The target is a lipoprotein from unclassified Bacteroidota, with the sequence: MRKINLLILLLTLFFTSCTITQEFHFKKNFSGSAKITIDMGTFIDMMAGMDSTGTQSAGLKDSLDFAFEESAEKLEEVGVTNIEYGWQNNDKIMFLSYDFADVEVLNKAMNASDDGNSSFIKNEDNDDHVYFVRNGKTLIYEGVKSQNDSLSSNEMASMKDYYKYKLIFTFDRKVKSLDNPNISLSEDKKKATLSASLFDVIRPEYNSTIKFKLK

The starting binder is a nanobody (VHH), numbered sequentially along its chain: QVQLQESGGGLVQAGGSLRLSCAASGRGVVILEMGWFRQAPGKEREFVAAVTLPRGNTYNADSVKGRFTISRDNAKNTVSLQMNSLKPEDTAVYYCAALGEIRNTYYFLIYWGQGTQVTVSS

In silico complex, binder last:
Amino acid sequence: MRKINLLILLLTLFFTSCTITQEFHFKKNFSGSAKITIDMGTFIDMMAGMDSTGTQSAGLKDSLDFAFEESAEKLEEVGVTNIEYGWQNNDKIMFLSYDFADVEVLNKAMNASDDGNSSFIKNEDNDDHVYFVRNGKTLIYEGVKSQNDSLSSNEMASMKDYYKYKLIFTFDRKVKSLDNPNISLSEDKKKATLSASLFDVIRPEYNSTIKFKLK
Amino acid sequence: QVQLQESGGGLVQAGGSLRLSCAASGRGVVILEMGWFRQAPGKEREFVAAVTLPRGNTYNADSVKGRFTISRDNAKNTVSLQMNSLKPEDTAVYYCAALGEIRNTYYFLIYWGQGTQVTVSS
């Protein structure tokens, strides 16, 4: 009995995935916009199968709404503008977006959403991470890495099999060169995309550093 | 990683009460919600109750409303399920579950406990 239920659950998970998309747009003066989108439709459908009354789905949505409301409140403090968040596509896609005046503000915004002060299980404070460094027409992105010793084999397998990650950069300037083999560049050289499992991008050995040289 | 440990299960007569507890431990994860599911022999796992951790909102399945109360204790990183007016139909393995977000990732997943048996005799 238990083995049959586990097999059915595993088969369901093989056909389902969530996608996290992080988008950055940079204008010629390196102001721009950022957007994170989480496609929860597959996850919501899986959870609905475990609760035909819909009550668990309401709790899940309430928890996610709170997380984004808290992020938006923290973003107001760091100087971004046009903060928007909510649900799209029949309440299956969650998003948060904002505009930034420069790379310094963008770094503050990305660190503000990383705060664990509202968690039930608190973690020790971490120093701010420098996600972006700009020097003239050179832009360097550095992704944050997980400490792999804090993740179980099941957590790692879930990230590998069921969570997809997309990182998208769009520029008003053409990309003259970039130094990461995991990134595809569009034909017009204004859009750079990384697509990978979440497992790949958070590992210390995965190359998530990107140096863009722009025209 | 997050670990969940249930306690408080057992045998009780119909009309009786039990209190289940679930202790959460771990690092690198923000826990947004905790709750309980149950699975009776030959049945699918079903939702029982949940509490959101930042706001404390509670959600109960219709089958347990008025009889079961979920609560949280942030100081002990625990949630509890007070089960009153128990019926033979409440007999199941009860699983603690937690909705977590791995920090810096917007990656959400469900953590499951090992389960605790609740048996309600008539």

All structures and changes in binding described here come from prediction, and none has been measured in the laboratory.

The first design makes two CDR3 mutations, Y106F+L109F. Binder Tyr106 rests against target Ile36, Ile38 and Phe68, while Leu109 only grazes target Glu155. Predicted affinity increases, and this design becomes the template, the best so far and the basis for further mutations. Phe106 keeps the old contacts and adds target Ala67, Ser71 and Leu96, and Phe109 settles against target Tyr163, Leu198, Phe199 and Ile202. Both sites are largely hydrophobic and plausibly suit a nonpolar ring, although the two contributions cannot be separated.

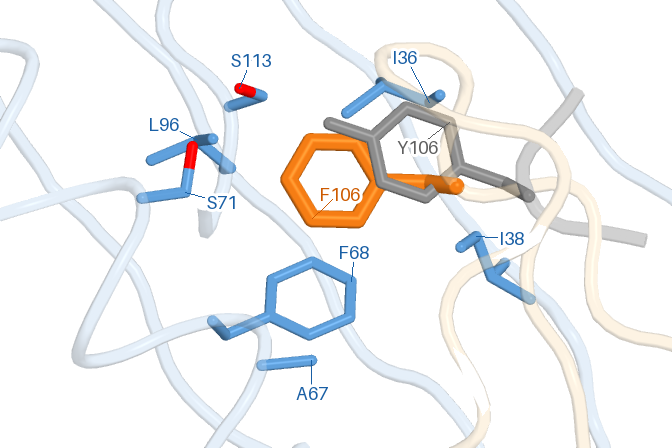
Y106F beside target Ile36, Ile38, Phe68 and Leu96, with the old side chain gray, the new one orange and target residues blue. These views use one predicted model apiece and draw its polar contacts as dashes; the discussion ignores those that don't recur across predictions.

R27Y+L99F alters CDR1 Arg27, which lies against target Glu124, and CDR3 Leu99, which touches target Leu60. The modelled interface improves, and both mutations enter the template. Tyr27 lies along target Lys122 and Asn123, while Phe99 extends beyond Leu60 to target Phe43, Ser63 and Leu64. The larger side chain at 99 may fill this mostly apolar helical surface more completely.

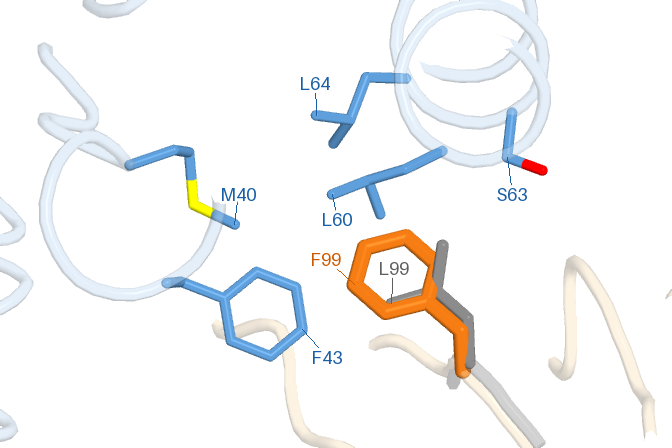
L99F with target Phe43, Leu60, Ser63 and Leu64.

N104F+F106T changes two CDR3 residues. Asn104 touches target Asn111 and hydrogen-bonds to Ser113 and, through its own backbone, Tyr131; Phe106 occupies the target pocket around Ile36, Ile38 and Phe68. The calculation strongly disfavors the pair. No reliable binding pose emerges, so the cause can only be inferred: threonine may underfill the pocket, and a ring at 104 may crowd a polar site.

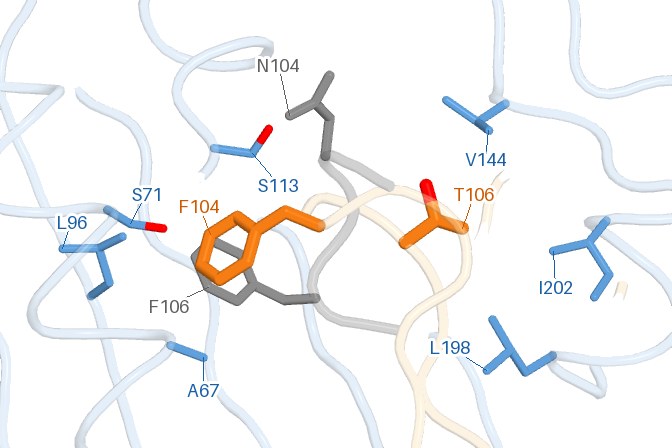
N104F+F106T laid onto the template's pose, with target Ala67, Ser71, Leu96, Ser113 and Val144.

F109Y adds a hydroxyl to the CDR3 ring that sits among target Met156, Tyr163, Leu198 and Phe199. Predicted affinity decreases. Tyr109 trades those partners for target Glu155 and Ser158, probably because the hydroxyl is costly to bury in the hydrophobic patch.

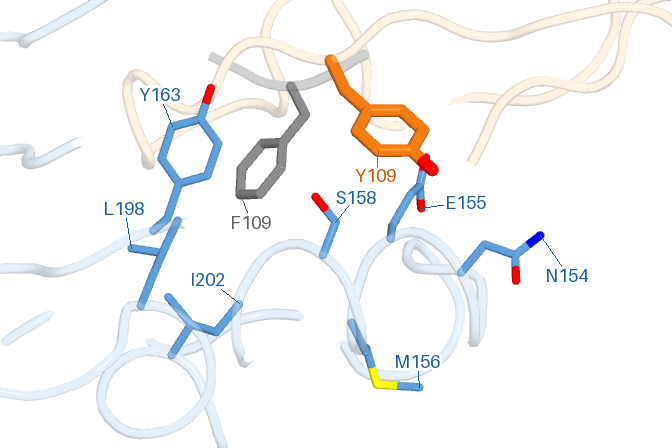
F109Y with target Glu155, Met156, Ser158, Tyr163 and Leu198.

In CDR1, G28I+L32E replaces Gly28, which skims target Asn123, and Leu32, in marginal contact with target Ser63, Phe66 and Ala67. The design comes out far behind in the prediction, and its placement on the target is uncertain. Such light contacts do not explain the loss. The loop may need glycine's flexibility, or glutamate may bring a charge into apolar surroundings.

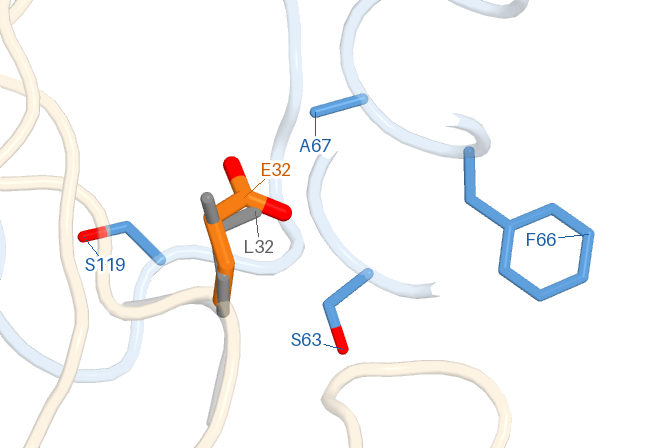
L32E with target Ser63, Phe66, Ala67 and Ser119.

E101V+F106I puts branched aliphatic residues in CDR3, in place of Glu101, which just reaches target Ala67, and Phe106, in the target's Ile36 and Phe68 pocket. The combination is predicted to impair binding severely, leaving no dependable model of the complex. Isoleucine is hydrophobic, so the pocket may also require the size and flatness of a ring, though valine could share the blame.

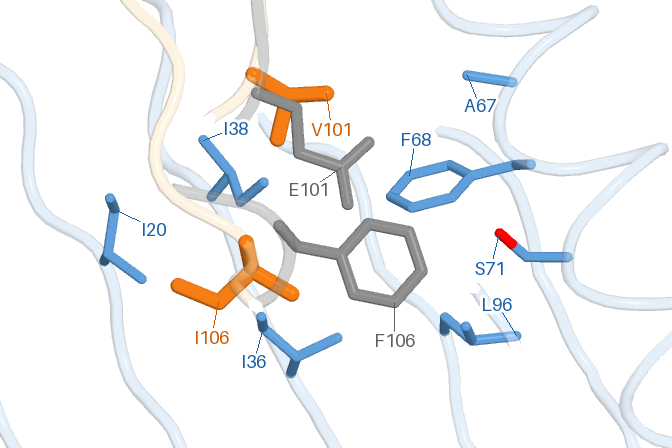
E101V+F106I with target Ile36, Ile38, Ala67, Phe68 and Leu96.

I31P acts on the CDR1 isoleucine that leans on target Phe120. Predicted affinity decreases sharply, and the nanobody cannot be placed with confidence. Proline removes a backbone amide hydrogen and restricts the chain, so it may distort CDR1 as well as give up hydrophobic contact.

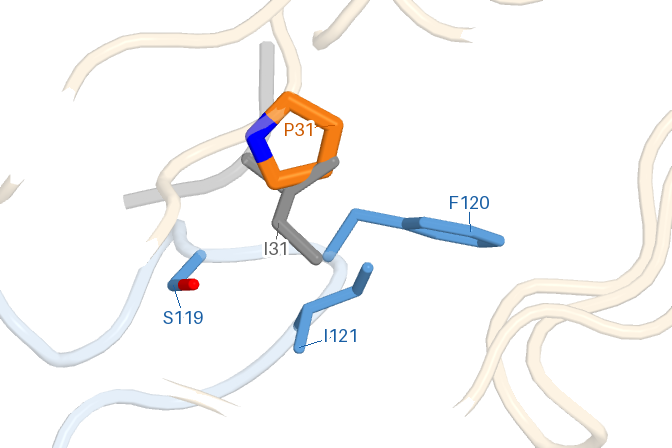
I31P with target Ser119, Phe120 and Ile121.

P54N+Y111W exchanges CDR2 Pro54, which rests on target Phe66, and CDR3 Tyr111, which brushes target Met156. The modelled interface deteriorates. Asn54 still meets Phe66, whereas Trp111 finds no lasting partner. A polar amide may match the aromatic surface less well than proline does, but either mutation could be responsible.

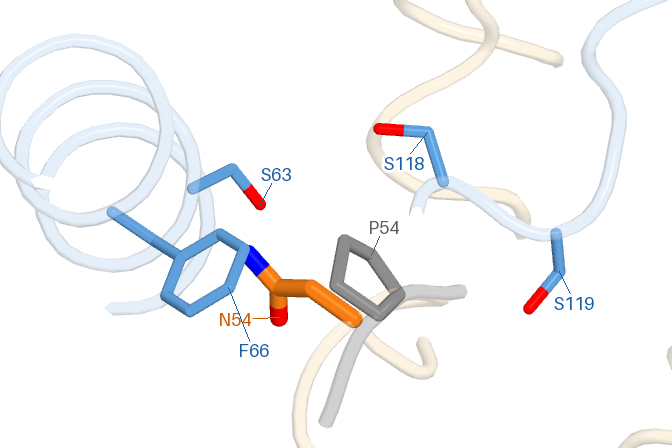
P54N with target Ser63, Phe66, Ser118 and Ser119.

T105W enlarges the CDR3 threonine that contacts target Val144. This design is heavily disfavored by the calculation, which yields no trustworthy pose. Lying between the closely engaged binder residues Asn104 and Phe106, the position probably lacks room for an indole.

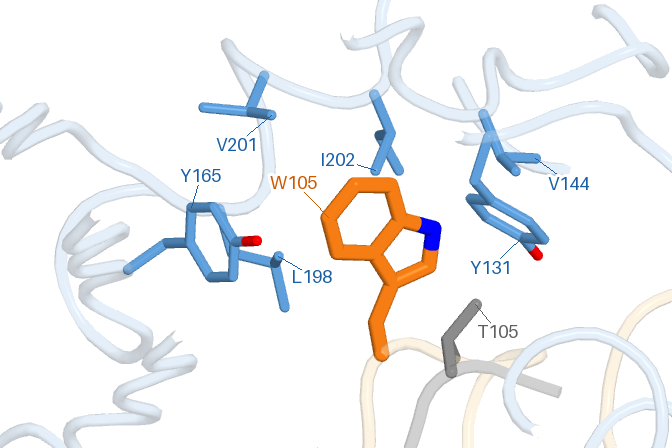
T105W with target Tyr131, Val144, Tyr165 and Ile202.

N104Y changes only the CDR3 asparagine that engages target Asn111, Ser113 and Tyr131. The modelled interface deteriorates markedly. Tyr104 lies against target Asp114 and hydrogen-bonds to it, but the former contacts are gone, including the backbone bond to Tyr131. A bulky ring appears to displace this part of the loop, which would also fit the result of N104F+F106T.

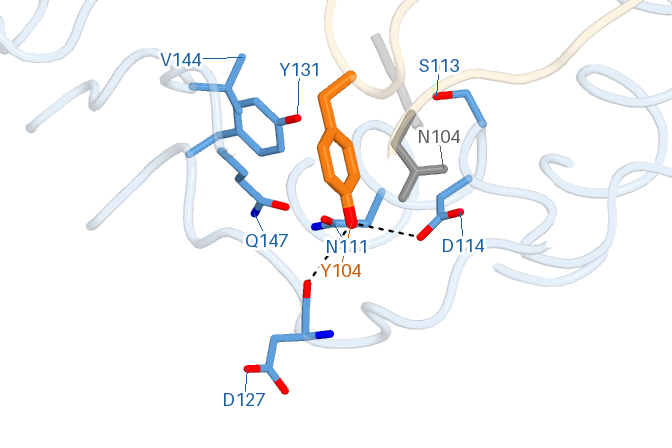
N104Y with target Asn111, Ser113, Asp114 and Tyr131.

Y59G+Y107F replaces two tyrosines. In CDR2, Tyr59 covers target Thr55, Ala58 and Gly59 and hydrogen-bonds to Asp62. In CDR3, Tyr107 sits among target Ile20, Tyr165, Leu198 and Ile202 and hydrogen-bonds to Tyr165. Predicted affinity decreases steeply, and no convincing complex is found. Each mutation removes a bonding hydroxyl and glycine also removes a ring, so either or both could account for the loss.

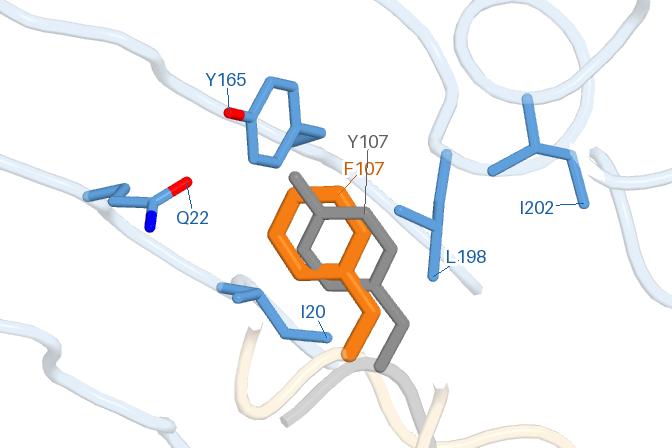
Y107F with target Ile20, Tyr165, Leu198 and Ile202.

I102W+Y111M concerns CDR3 Ile102, at the edge of target Ser146 and Ile202, and Tyr111, at the edge of target Met156. The prediction puts this design far behind the template. Trp102 reaches target Leu151, and Met111 makes no consistent contact. Binder Asn104 and Thr105 lose their packing against target Asn111 and Val144, respectively, suggesting that the loop shifts unfavorably.

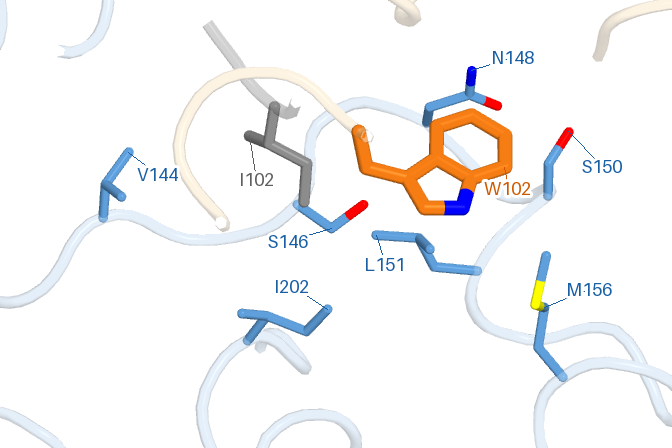
I102W with target Val144, Ser146, Leu151 and Ile202.

Y27R+N104G restores arginine where CDR1 Tyr27 meets target Lys122 and Asn123, and removes the Asn104 side chain from beside target Asn111 and Ser113. Predicted affinity is essentially unchanged, and the template is retained. Arg27 forms a salt bridge with target Asp125, and the Gly104 backbone hydrogen-bonds to target Ser113 and Tyr131. Backbone placement thus seems to matter more at 104 than the asparagine side chain, unless the two mutations offset each other.

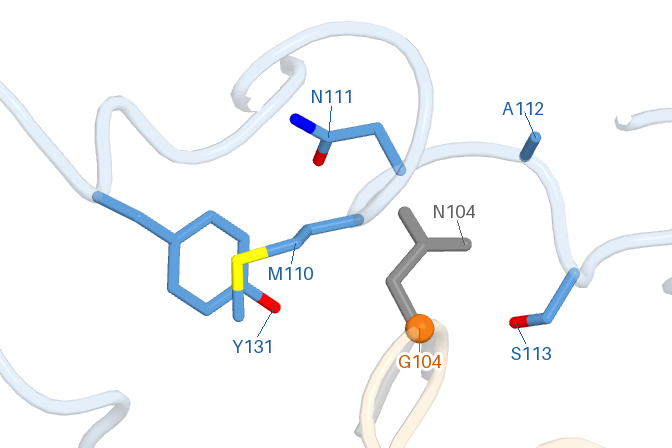
N104G with target Asn111, Ser113 and Tyr131.

Y59N shortens the CDR2 residue that spans the target helix from Thr55 to Asp62. It is predicted to impair binding greatly, and the bound arrangement is left unresolved. Asparagine can form hydrogen bonds but is probably too small to cover the helix and reach Asp62. Loss of this tyrosine could therefore suffice to explain Y59G+Y107F as well.

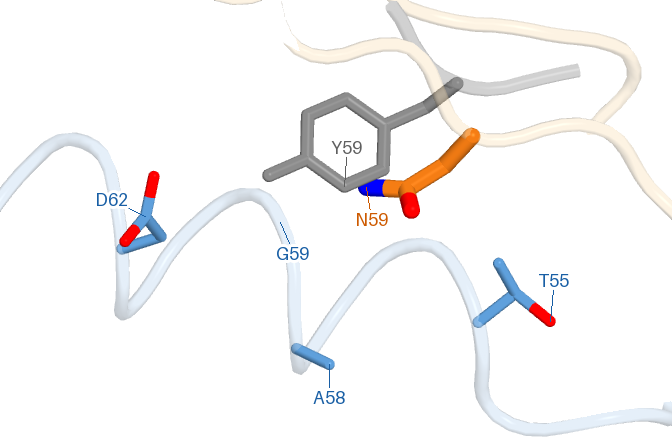
Y59N with target Thr55, Ala58, Gly59 and Asp62.

P54S+F109L replaces the CDR2 proline on target Phe66 and returns leucine to the CDR3 site bordered by target Met156, Tyr163, Leu198 and Phe199. The calculation disfavors the design. Ser54 stays against Phe66, but Leu109 leaves its patch and only skims target Leu151. This is consistent with a preference for phenylalanine at 109, although the loss of proline may contribute.

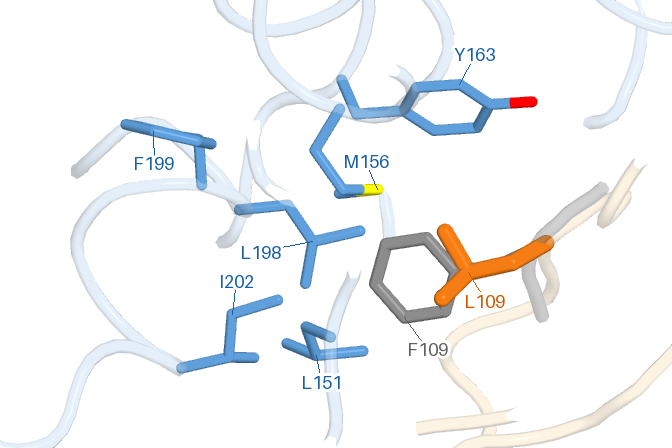
F109L with target Leu151, Met156, Tyr163, Leu198 and Phe199.

R55L+I102Y alters CDR2 Arg55, which lies on target Phe66 and forms salt bridges with Asp62 and Glu69, together with CDR3 Ile102, lightly touching target Ser146 and Ile202. The design comes out far behind in the prediction, without a well-defined pose. Leucine cannot pair with the acidic residues, and an aromatic ring at 102 may disturb CDR3, as is also possible in I102W+Y111M.

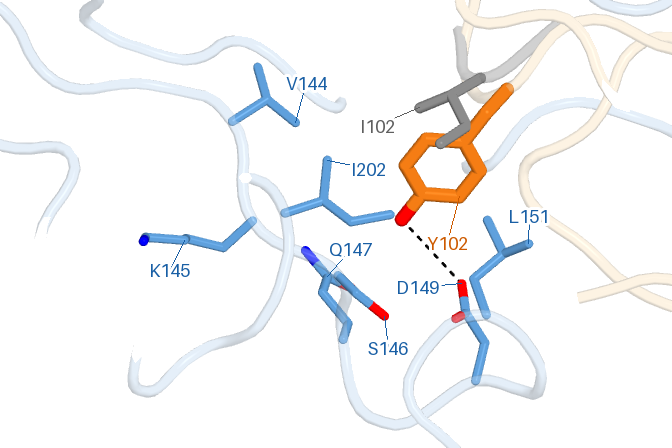
I102Y with target Val144, Ser146, Leu151 and Ile202.

E101K reverses the charge of CDR3 Glu101, which has only a glancing contact with target Ala67. Predicted affinity increases greatly, and the mutation joins the template. Lys101 forms a salt bridge with target Asp114 and hydrogen-bonds to the side chain and backbone of Ser113. Binder Val30 and the Asn104 backbone also gain contact with Asp114. A positive charge likely complements this acidic loop, which glutamate may have repelled.

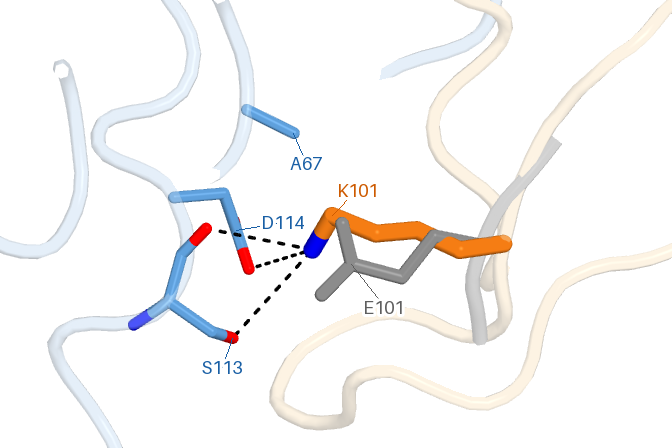
E101K with target Ala67, Ser113 and Asp114.

The best design overall carries R27Y+L99F+E101K+Y106F+L109F. It comes out far ahead of the starting nanobody in the prediction, with a confidently modelled interface. Its sequence is: QVQLQESGGGLVQAGGSLRLSCAASGYGVVILEMGWFRQAPGKEREFVAAVTLPRGNTYNADSVKGRFTISRDNAKNTVSLQMNSLKPEDTAVYYCAAFGKIRNTFYFFIYWGQGTQVTVSS

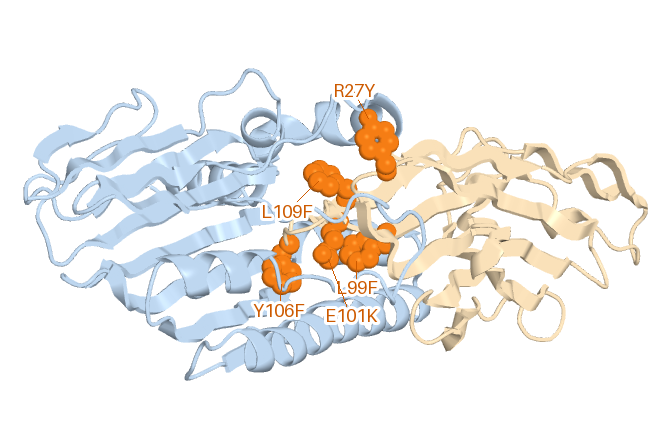
The final complex, with the target pale blue, the binder pale orange and side chains that differ from the start as orange spheres.

Against this target, the predictions favor an aromatic CDR3 that fills several hydrophobic sites. Binder Phe106 lies by target Ile36, Ile38 and Phe68, Phe99 by target Leu60 and Leu64, and Phe109 by target Tyr163 and Leu198. Binder Tyr107 and Phe108 extend this surface, though neither is varied alone. Acidic target residues are best met by positive charges or hydrogen-bond donors: Lys101 at target Asp114 is the clearest single gain, while in CDR2 Arg55 pairs with target Asp62 and Glu69, and Tyr59 both covers the helix and bonds to Asp62. Apolar Ile31 and Pro54 are worth keeping near target Ile121 and Phe66, respectively, whereas position 27 appears to accept tyrosine or arginine.

The calculation favors compact residues at binder positions 104 and 105, where the backbone bonds to the target. Single mutations argue against bulky rings there, proline at 31, a short polar residue at 59 and a hydroxyl on the ring at 109. With less certainty, since the evidence comes from paired mutations, the predictions also disfavor nonaromatic residues at 106, aromatics at 102, bulk at 28, an acid at 32 and loss of the positive charge at 55.